The surface this nanobody covers is a helical patch on a DUF721 domain-containing protein from the Parcubacteria group, where aromatic and aliphatic side chains lie among charged and polar ones. All structures and binding changes described here are computed, not measured.

Target: MTKSLAEIMKLSRVGIDEFDVRYWVQRYVEGLLGGGVRCREVKGGRMVLVAESACLRQELYLLKEDLRVAVQQNTGYEAREIEVGYL

Starting nanobody: QVQLVESGGGLVQAGDSLRLSCAASGRTFSLKTMAWFRQAPGKEREFVAAIDLKEGFTYYADSVRGRFTISKDNAKNTVNLRMNSLKSEDTAIYYCAAAPRAYPYSALKVENFDYWGQGTQVTVSS

Numbering runs sequentially along each chain and follows no antibody scheme. Substitutions are always in the binder, and each mutant is built from and compared with the current lead, initially the starting nanobody.

In CDR2, binder Y59 rests against target Y28 and A70. Does Y to R at position 59 enhance predicted affinity?

Prediction: No, it is greatly diminished. No reliable pose emerges, perhaps because a long, charged side chain suits this largely nonpolar spot poorly.

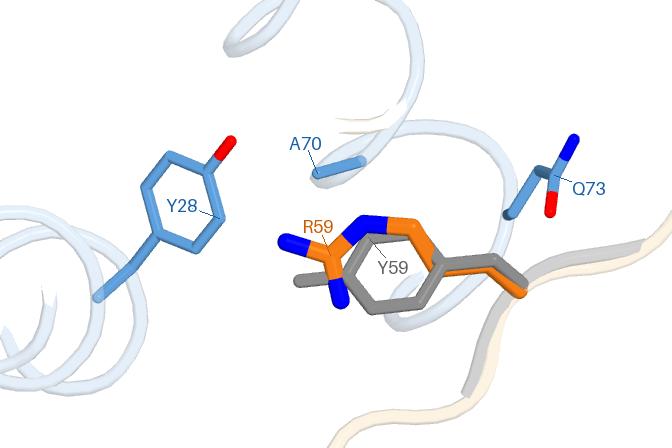
Y to R at position 59, overlaid on the earlier pose, with the old side chain gray, the new one orange, and target Y28, A70 and Q73 blue. Dashes in these pictures mark polar contacts in a single prediction; the discussion ignores those that don't recur across predictions.

In CDR3, binder Y105 leans on target V69 and hydrogen-bonds through its backbone to target D66. What would you expect Y to D at position 105 to do to binding?

Prediction: Probably weaken it severely. The binder can no longer be placed with confidence. Aspartate removes the ring and likely brings a repelling charge near target D66.

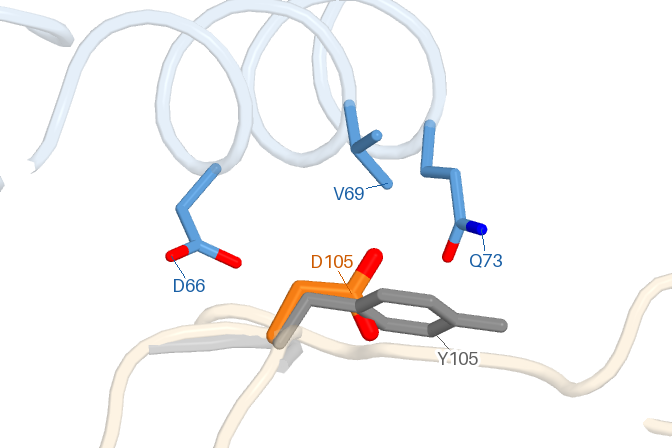
Y to D at position 105, overlaid on the earlier pose, with target D66, V69 and Q73.

Binder T58 hydrogen-bonds to target N74 through both backbone and side chain. True or false: with T to S at position 58, predicted binding falls below the current lead's?

Prediction: True, it binds less well. Both bonds survive, so the contacts do not explain the loss.

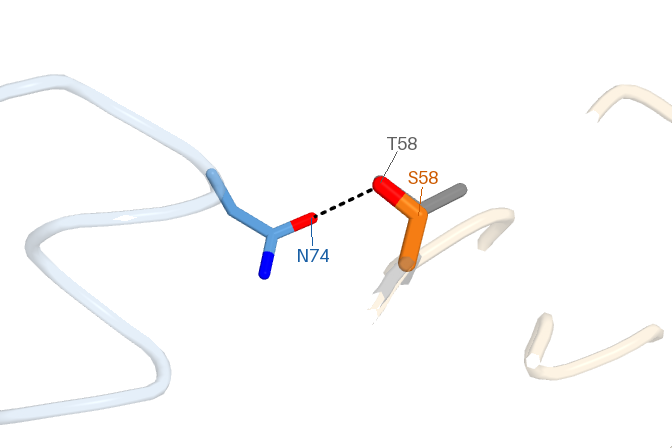
T to S at position 58, with target N74.

Binder S106 holds target D66 with backbone and side-chain hydrogen bonds. Does S to T at position 106 enhance modelled affinity?

Prediction: No, it drops sharply. The mutant has no dependable pose. Threonine keeps a hydroxyl, so the trouble may be its branch crowding the loop close to the backbone.

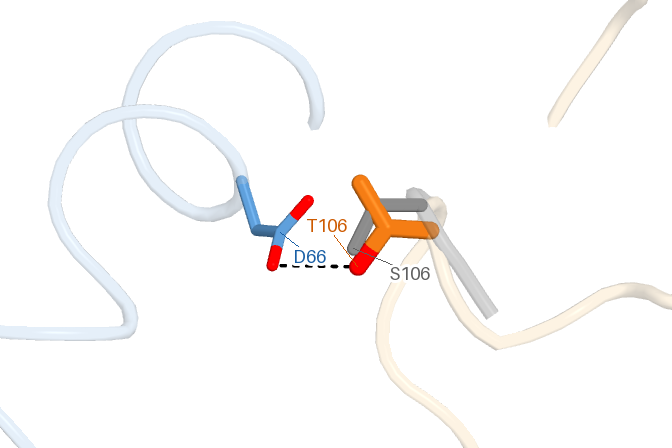
S to T at position 106, with target D66.

Binder Y103 grazes target L32, binder P104 nestles against target L32, L63 and D66, and binder S106 bonds to that same aspartate. What would you expect from combining Y to M at position 103, P to K at position 104 and S to R at position 106?

Prediction: Probably much weaker binding. No trustworthy pose remains. Trading a rigid proline for a charge beside two leucines is a plausible cause, though this mutant cannot separate the substitutions.

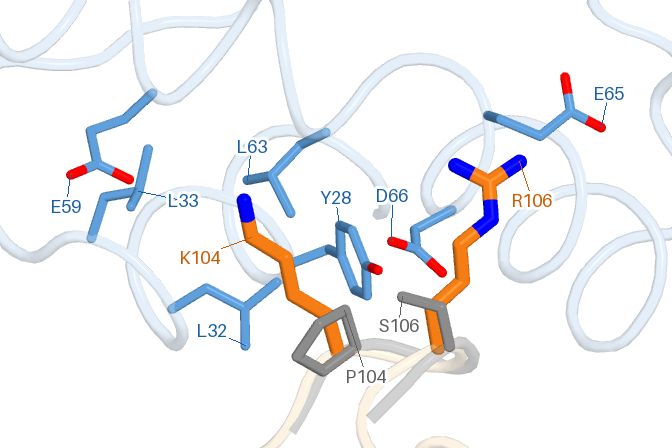
P to K at position 104 and S to R at position 106, overlaid on the earlier pose, with target residues including L32, L63 and D66.

Binder T58 bonds to target N74, while binder A102 brushes target G31 and L32, and binder Y103 brushes that leucine too. True or false: T to I at position 58, A to Q at position 102 and Y to L at position 103 together weaken predicted binding?

Prediction: False; it binds better, and this mutant becomes the current lead. Binder Q102 hydrogen-bonds to the backbone of target Y28 and lies against target G31 and L32. Binder I58 keeps only the backbone bond, binder L103 still just skims target L32, and binder Y59 gains a hydrogen bond to target Y28. Glutamine's longer reach may help, but the gain belongs to the set.

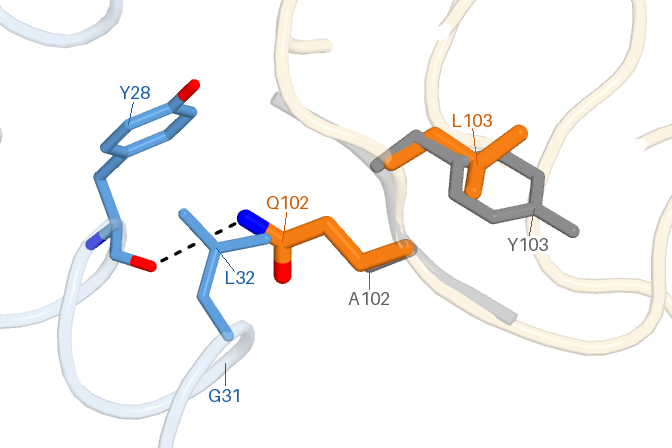
A to Q at position 102 and Y to L at position 103, with the old binder overlaid on the new pose beside target Y28, G31 and L32.

Binder D52 has no steady partner on the target, while binder I58 and S106 bond to target N74 and D66, respectively. Do D to F at position 52, I to M at position 58 and S to R at position 106 together enhance predicted affinity?

Prediction: No, it is greatly diminished. Binder F52 meets target Y28 and L32, binder R106 and Y105 press on target D66, and the backbone bonds at positions 58 and 106 persist. However, binder E55 loses its salt bridge to target R27, and binder Q102 its bond to target Y28. The new ring may disturb its neighbours, a cost apparently not offset by binder K54 parting from the like-charged target R27.

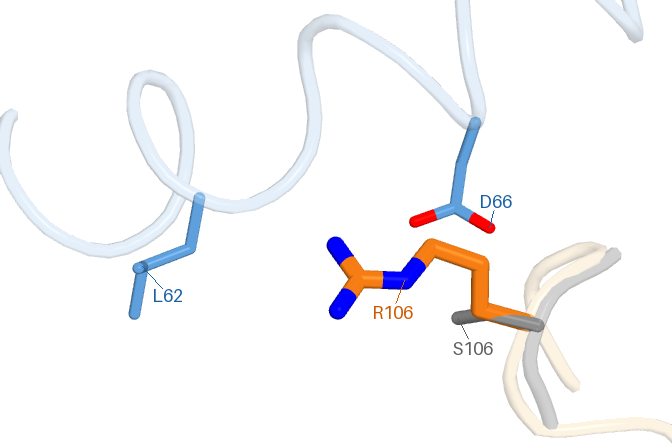
S to R at position 106, with target L62 and D66.

Binder A107 makes no lasting contact with the target. What, if anything, would you expect A to S at position 107 to do to binding?

Prediction: Probably nothing. Serine also finds no target partner, and the lead keeps alanine.

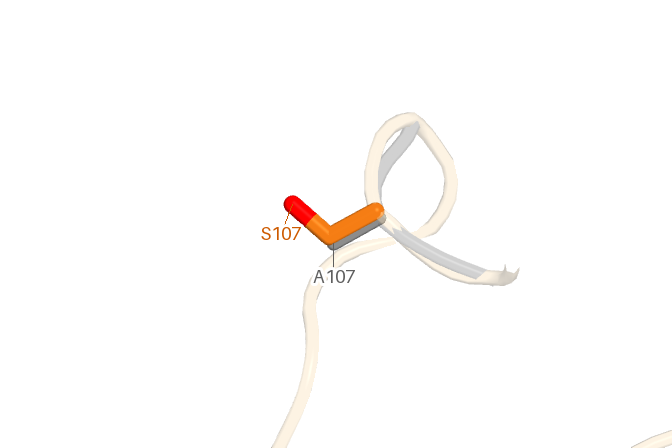
A to S at position 107, with no target residue close enough to draw.

Binder D52 likewise lacks a stable target contact. True or false: with D to E at position 52, the binder is expected to bind less well than the current lead?

Prediction: False; it binds better, and the substitution is carried forward. Glutamate keeps the charge on a longer side chain but gains no steady contact, leaving the improvement unexplained.

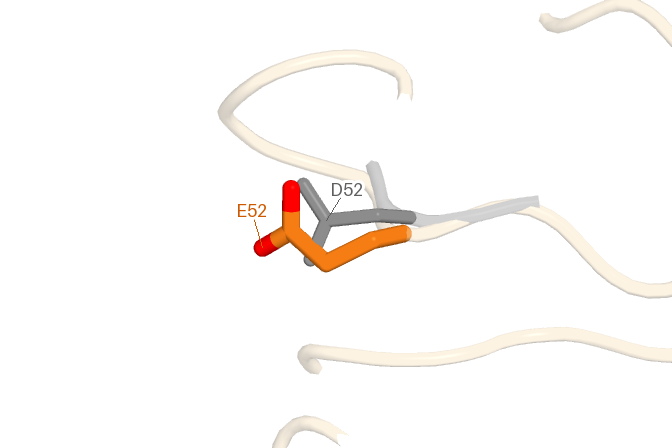
D to E at position 52, with no target residue near enough to show.

Binder S106 still offers both its hydroxyl and its backbone to target D66. Does S to A at position 106 enhance computed affinity?

Prediction: No, it falls steeply. Only the backbone bond remains, suggesting that the target carboxylate needs a side-chain partner as well.

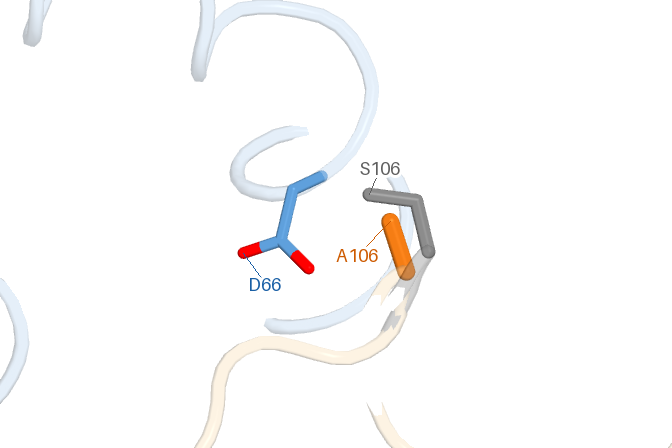
S to A at position 106, with target D66.

Binder Y59 now hydrogen-bonds to target Y28 while resting on it and on target A70. What would you expect Y to S at position 59 to do to binding?

Prediction: Probably strengthen it, making this the current lead. Binder S59 gives up those interactions and only grazes target Q73, so contacts alone do not account for the gain. A small residue may let the surfaces settle together, which the bulky, charged arginine tried earlier would not.

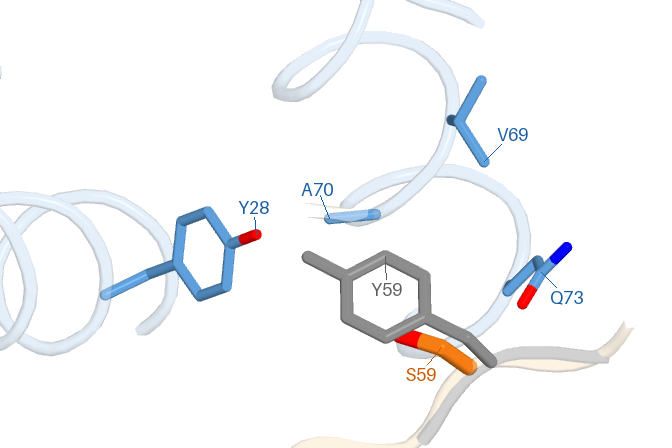
Y to S at position 59, with target Y28, V69, A70 and Q73.

In this lead, binder S106 retains its hydrogen bonds to target D66. True or false: S to R at position 106, made alone, weakens predicted binding?

Prediction: False; it binds about as well, and serine stays. Binder R106 keeps the backbone bond, lies against target D66 in a salt bridge, and hydrogen-bonds to the backbone of target L62. These contacts plausibly replace the hydroxyl's contribution. The earlier losses involving this arginine may therefore stem from the accompanying substitutions or the different leads.

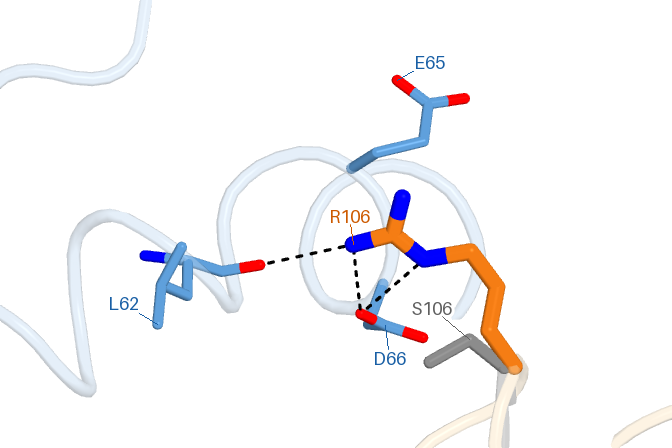
S to R at position 106, with target L62, E65 and D66.

Binder E55 forms a salt bridge with target R27, binder Q102 engages target Y28, G31 and L32, and binder Y105 contacts target D66 and V69. Do E to Q at position 55, Q to N at position 102 and Y to W at position 105 together enhance predicted affinity?

Prediction: No, it is diminished. Binder Q55 trades the salt bridge for a hydrogen bond. Binder N102 touches target G31 and bonds to its backbone, letting go of target Y28 and L32, while binder W105 adds packing against target D66. The lost charge pair or shorter amide could be responsible, but neither is tested alone.

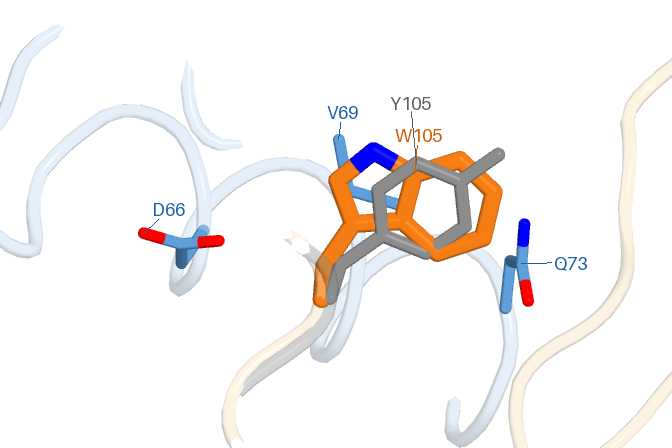
Y to W at position 105, with target D66, V69 and Q73.

Binder I58 bonds to target N74 through its backbone. How would you expect I to M at position 58 to affect binding?

Prediction: Probably not at all, so the lead is unchanged. The bond persists, and another nonpolar side chain appears to serve equally well.

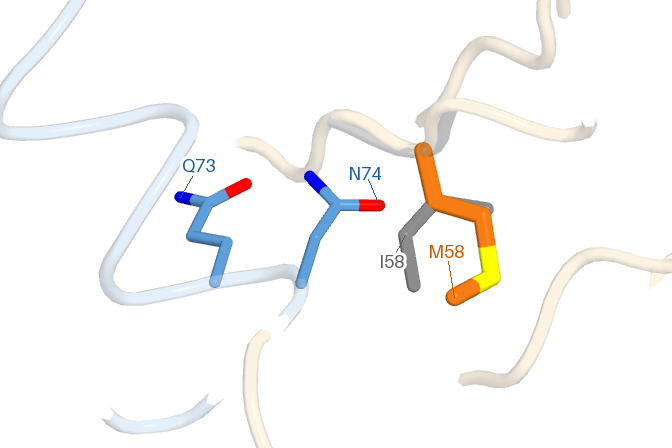
I to M at position 58, with target Q73 and N74.

Binder Y105 sits against target V69, its backbone bonded to target D66. True or false: with Y to K at position 105, modelled binding falls short of the current lead's?

Prediction: True, by a wide margin. The pose shifts, binder K105 has no steady contact, and binder E55 no longer rests on target R27. Since both charges fare badly here, loss of the aromatic surface is a likely common cause.

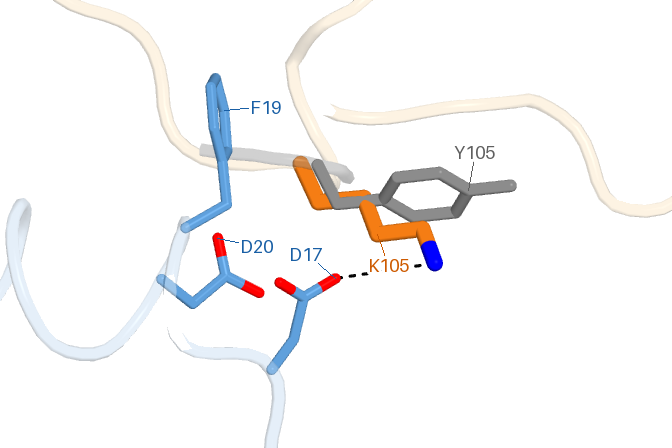
Y to K at position 105, with the old binder overlaid on the new pose near target D17, F19 and D20.

Starting again from binder Y105, in contact with target D66 and V69, does Y to F at position 105 enhance predicted affinity?

Prediction: No, it is comparable, and tyrosine is retained. Phenylalanine preserves both contacts, suggesting that the ring matters and its hydroxyl is dispensable.

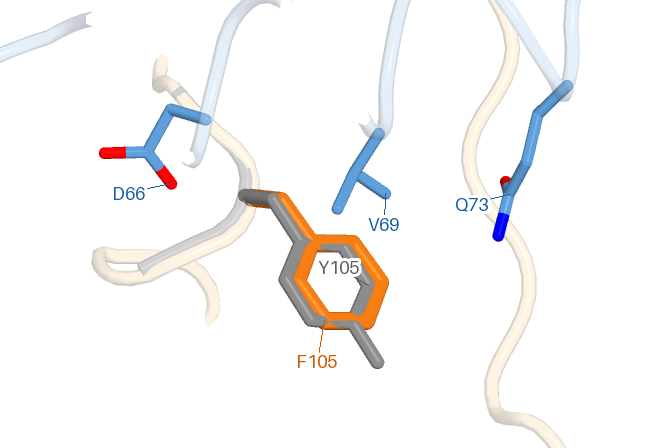
Y to F at position 105, with target D66, V69 and Q73.

Given the backbone bond from binder I58 to target N74, what would you expect I to V at position 58 to do to binding?

Prediction: Probably nothing, and isoleucine stays. Valine keeps the bond and, being similarly branched and nonpolar, likely supports the same local shape.

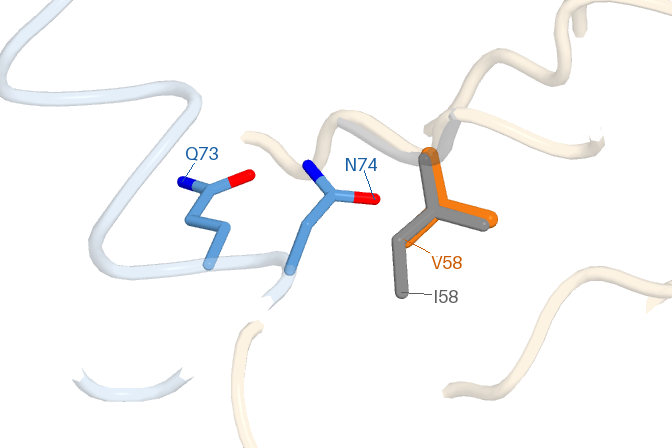
I to V at position 58, with target Q73 and N74.

Binder L103 lightly brushes target Y28 and L32. True or false: L to Y at position 103, restoring the starting residue, weakens predicted binding?

Prediction: False; it binds about as well, and the lead keeps leucine. Tyrosine makes the same glancing contacts, so the leucine probably contributed little to the earlier combined gain.

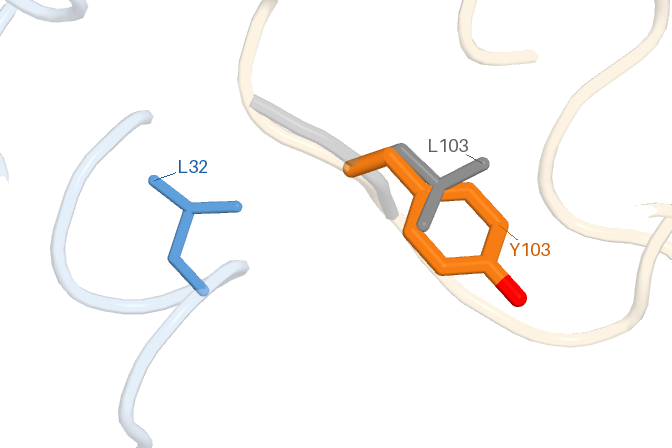
L to Y at position 103, with target L32.

Binder I58 again starts with just its backbone bond to target N74. Does I to E at position 58 enhance modelled affinity?

Prediction: No, it is greatly diminished. The bond survives, so the contacts offer no explanation. One possibility is that a carboxylate is costly to hold beside the interface without a compensating partner.

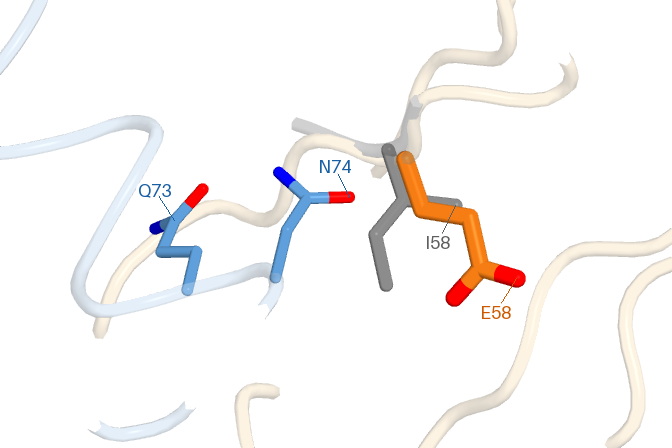
I to E at position 58, with target Q73 and N74.

The best design overall carries D to E at position 52, T to I at position 58, Y to S at position 59, A to Q at position 102 and Y to L at position 103. It is predicted to bind far better than the starting nanobody, with a confidently modelled interface.

Final nanobody: QVQLVESGGGLVQAGDSLRLSCAASGRTFSLKTMAWFRQAPGKEREFVAAIELKEGFISYADSVRGRFTISKDNAKNTVNLRMNSLKSEDTAIYYCAAAPRQLPYSALKVENFDYWGQGTQVTVSS

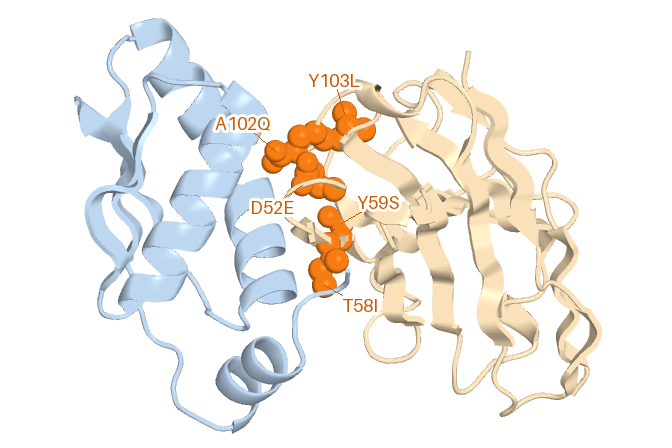
The final complex, with the target pale blue, the binder pale orange, and side chains that differ from the start as orange spheres.

Against this target, the predictions favor a CDR3 built around target D66 and its nonpolar neighbours. Binder P104 fits against target L32 and L63, tyrosine or phenylalanine at position 105 covers target V69, and the backbones of positions 105 and 106 bond to the aspartate. Position 106 does best with a side chain that also engages it without branching near the backbone: serine or, in the final design, arginine. Glutamine at position 102 reaches the backbone of target Y28, though its benefit is never isolated.

In CDR2, the favored designs keep binder E55 paired with target R27 and binder F57 against target W24, R27 and Y28, while framework residues Y60 and R65 of the binder meet target Q73; none of these is varied alone. The predictions prefer glutamate to aspartate at position 52, a small serine at position 59, and isoleucine, valine or methionine at position 58, whose backbone bonds to target N74. They disfavor glutamate at position 58, arginine at position 59, either charge at position 105, and alanine or threonine at position 106.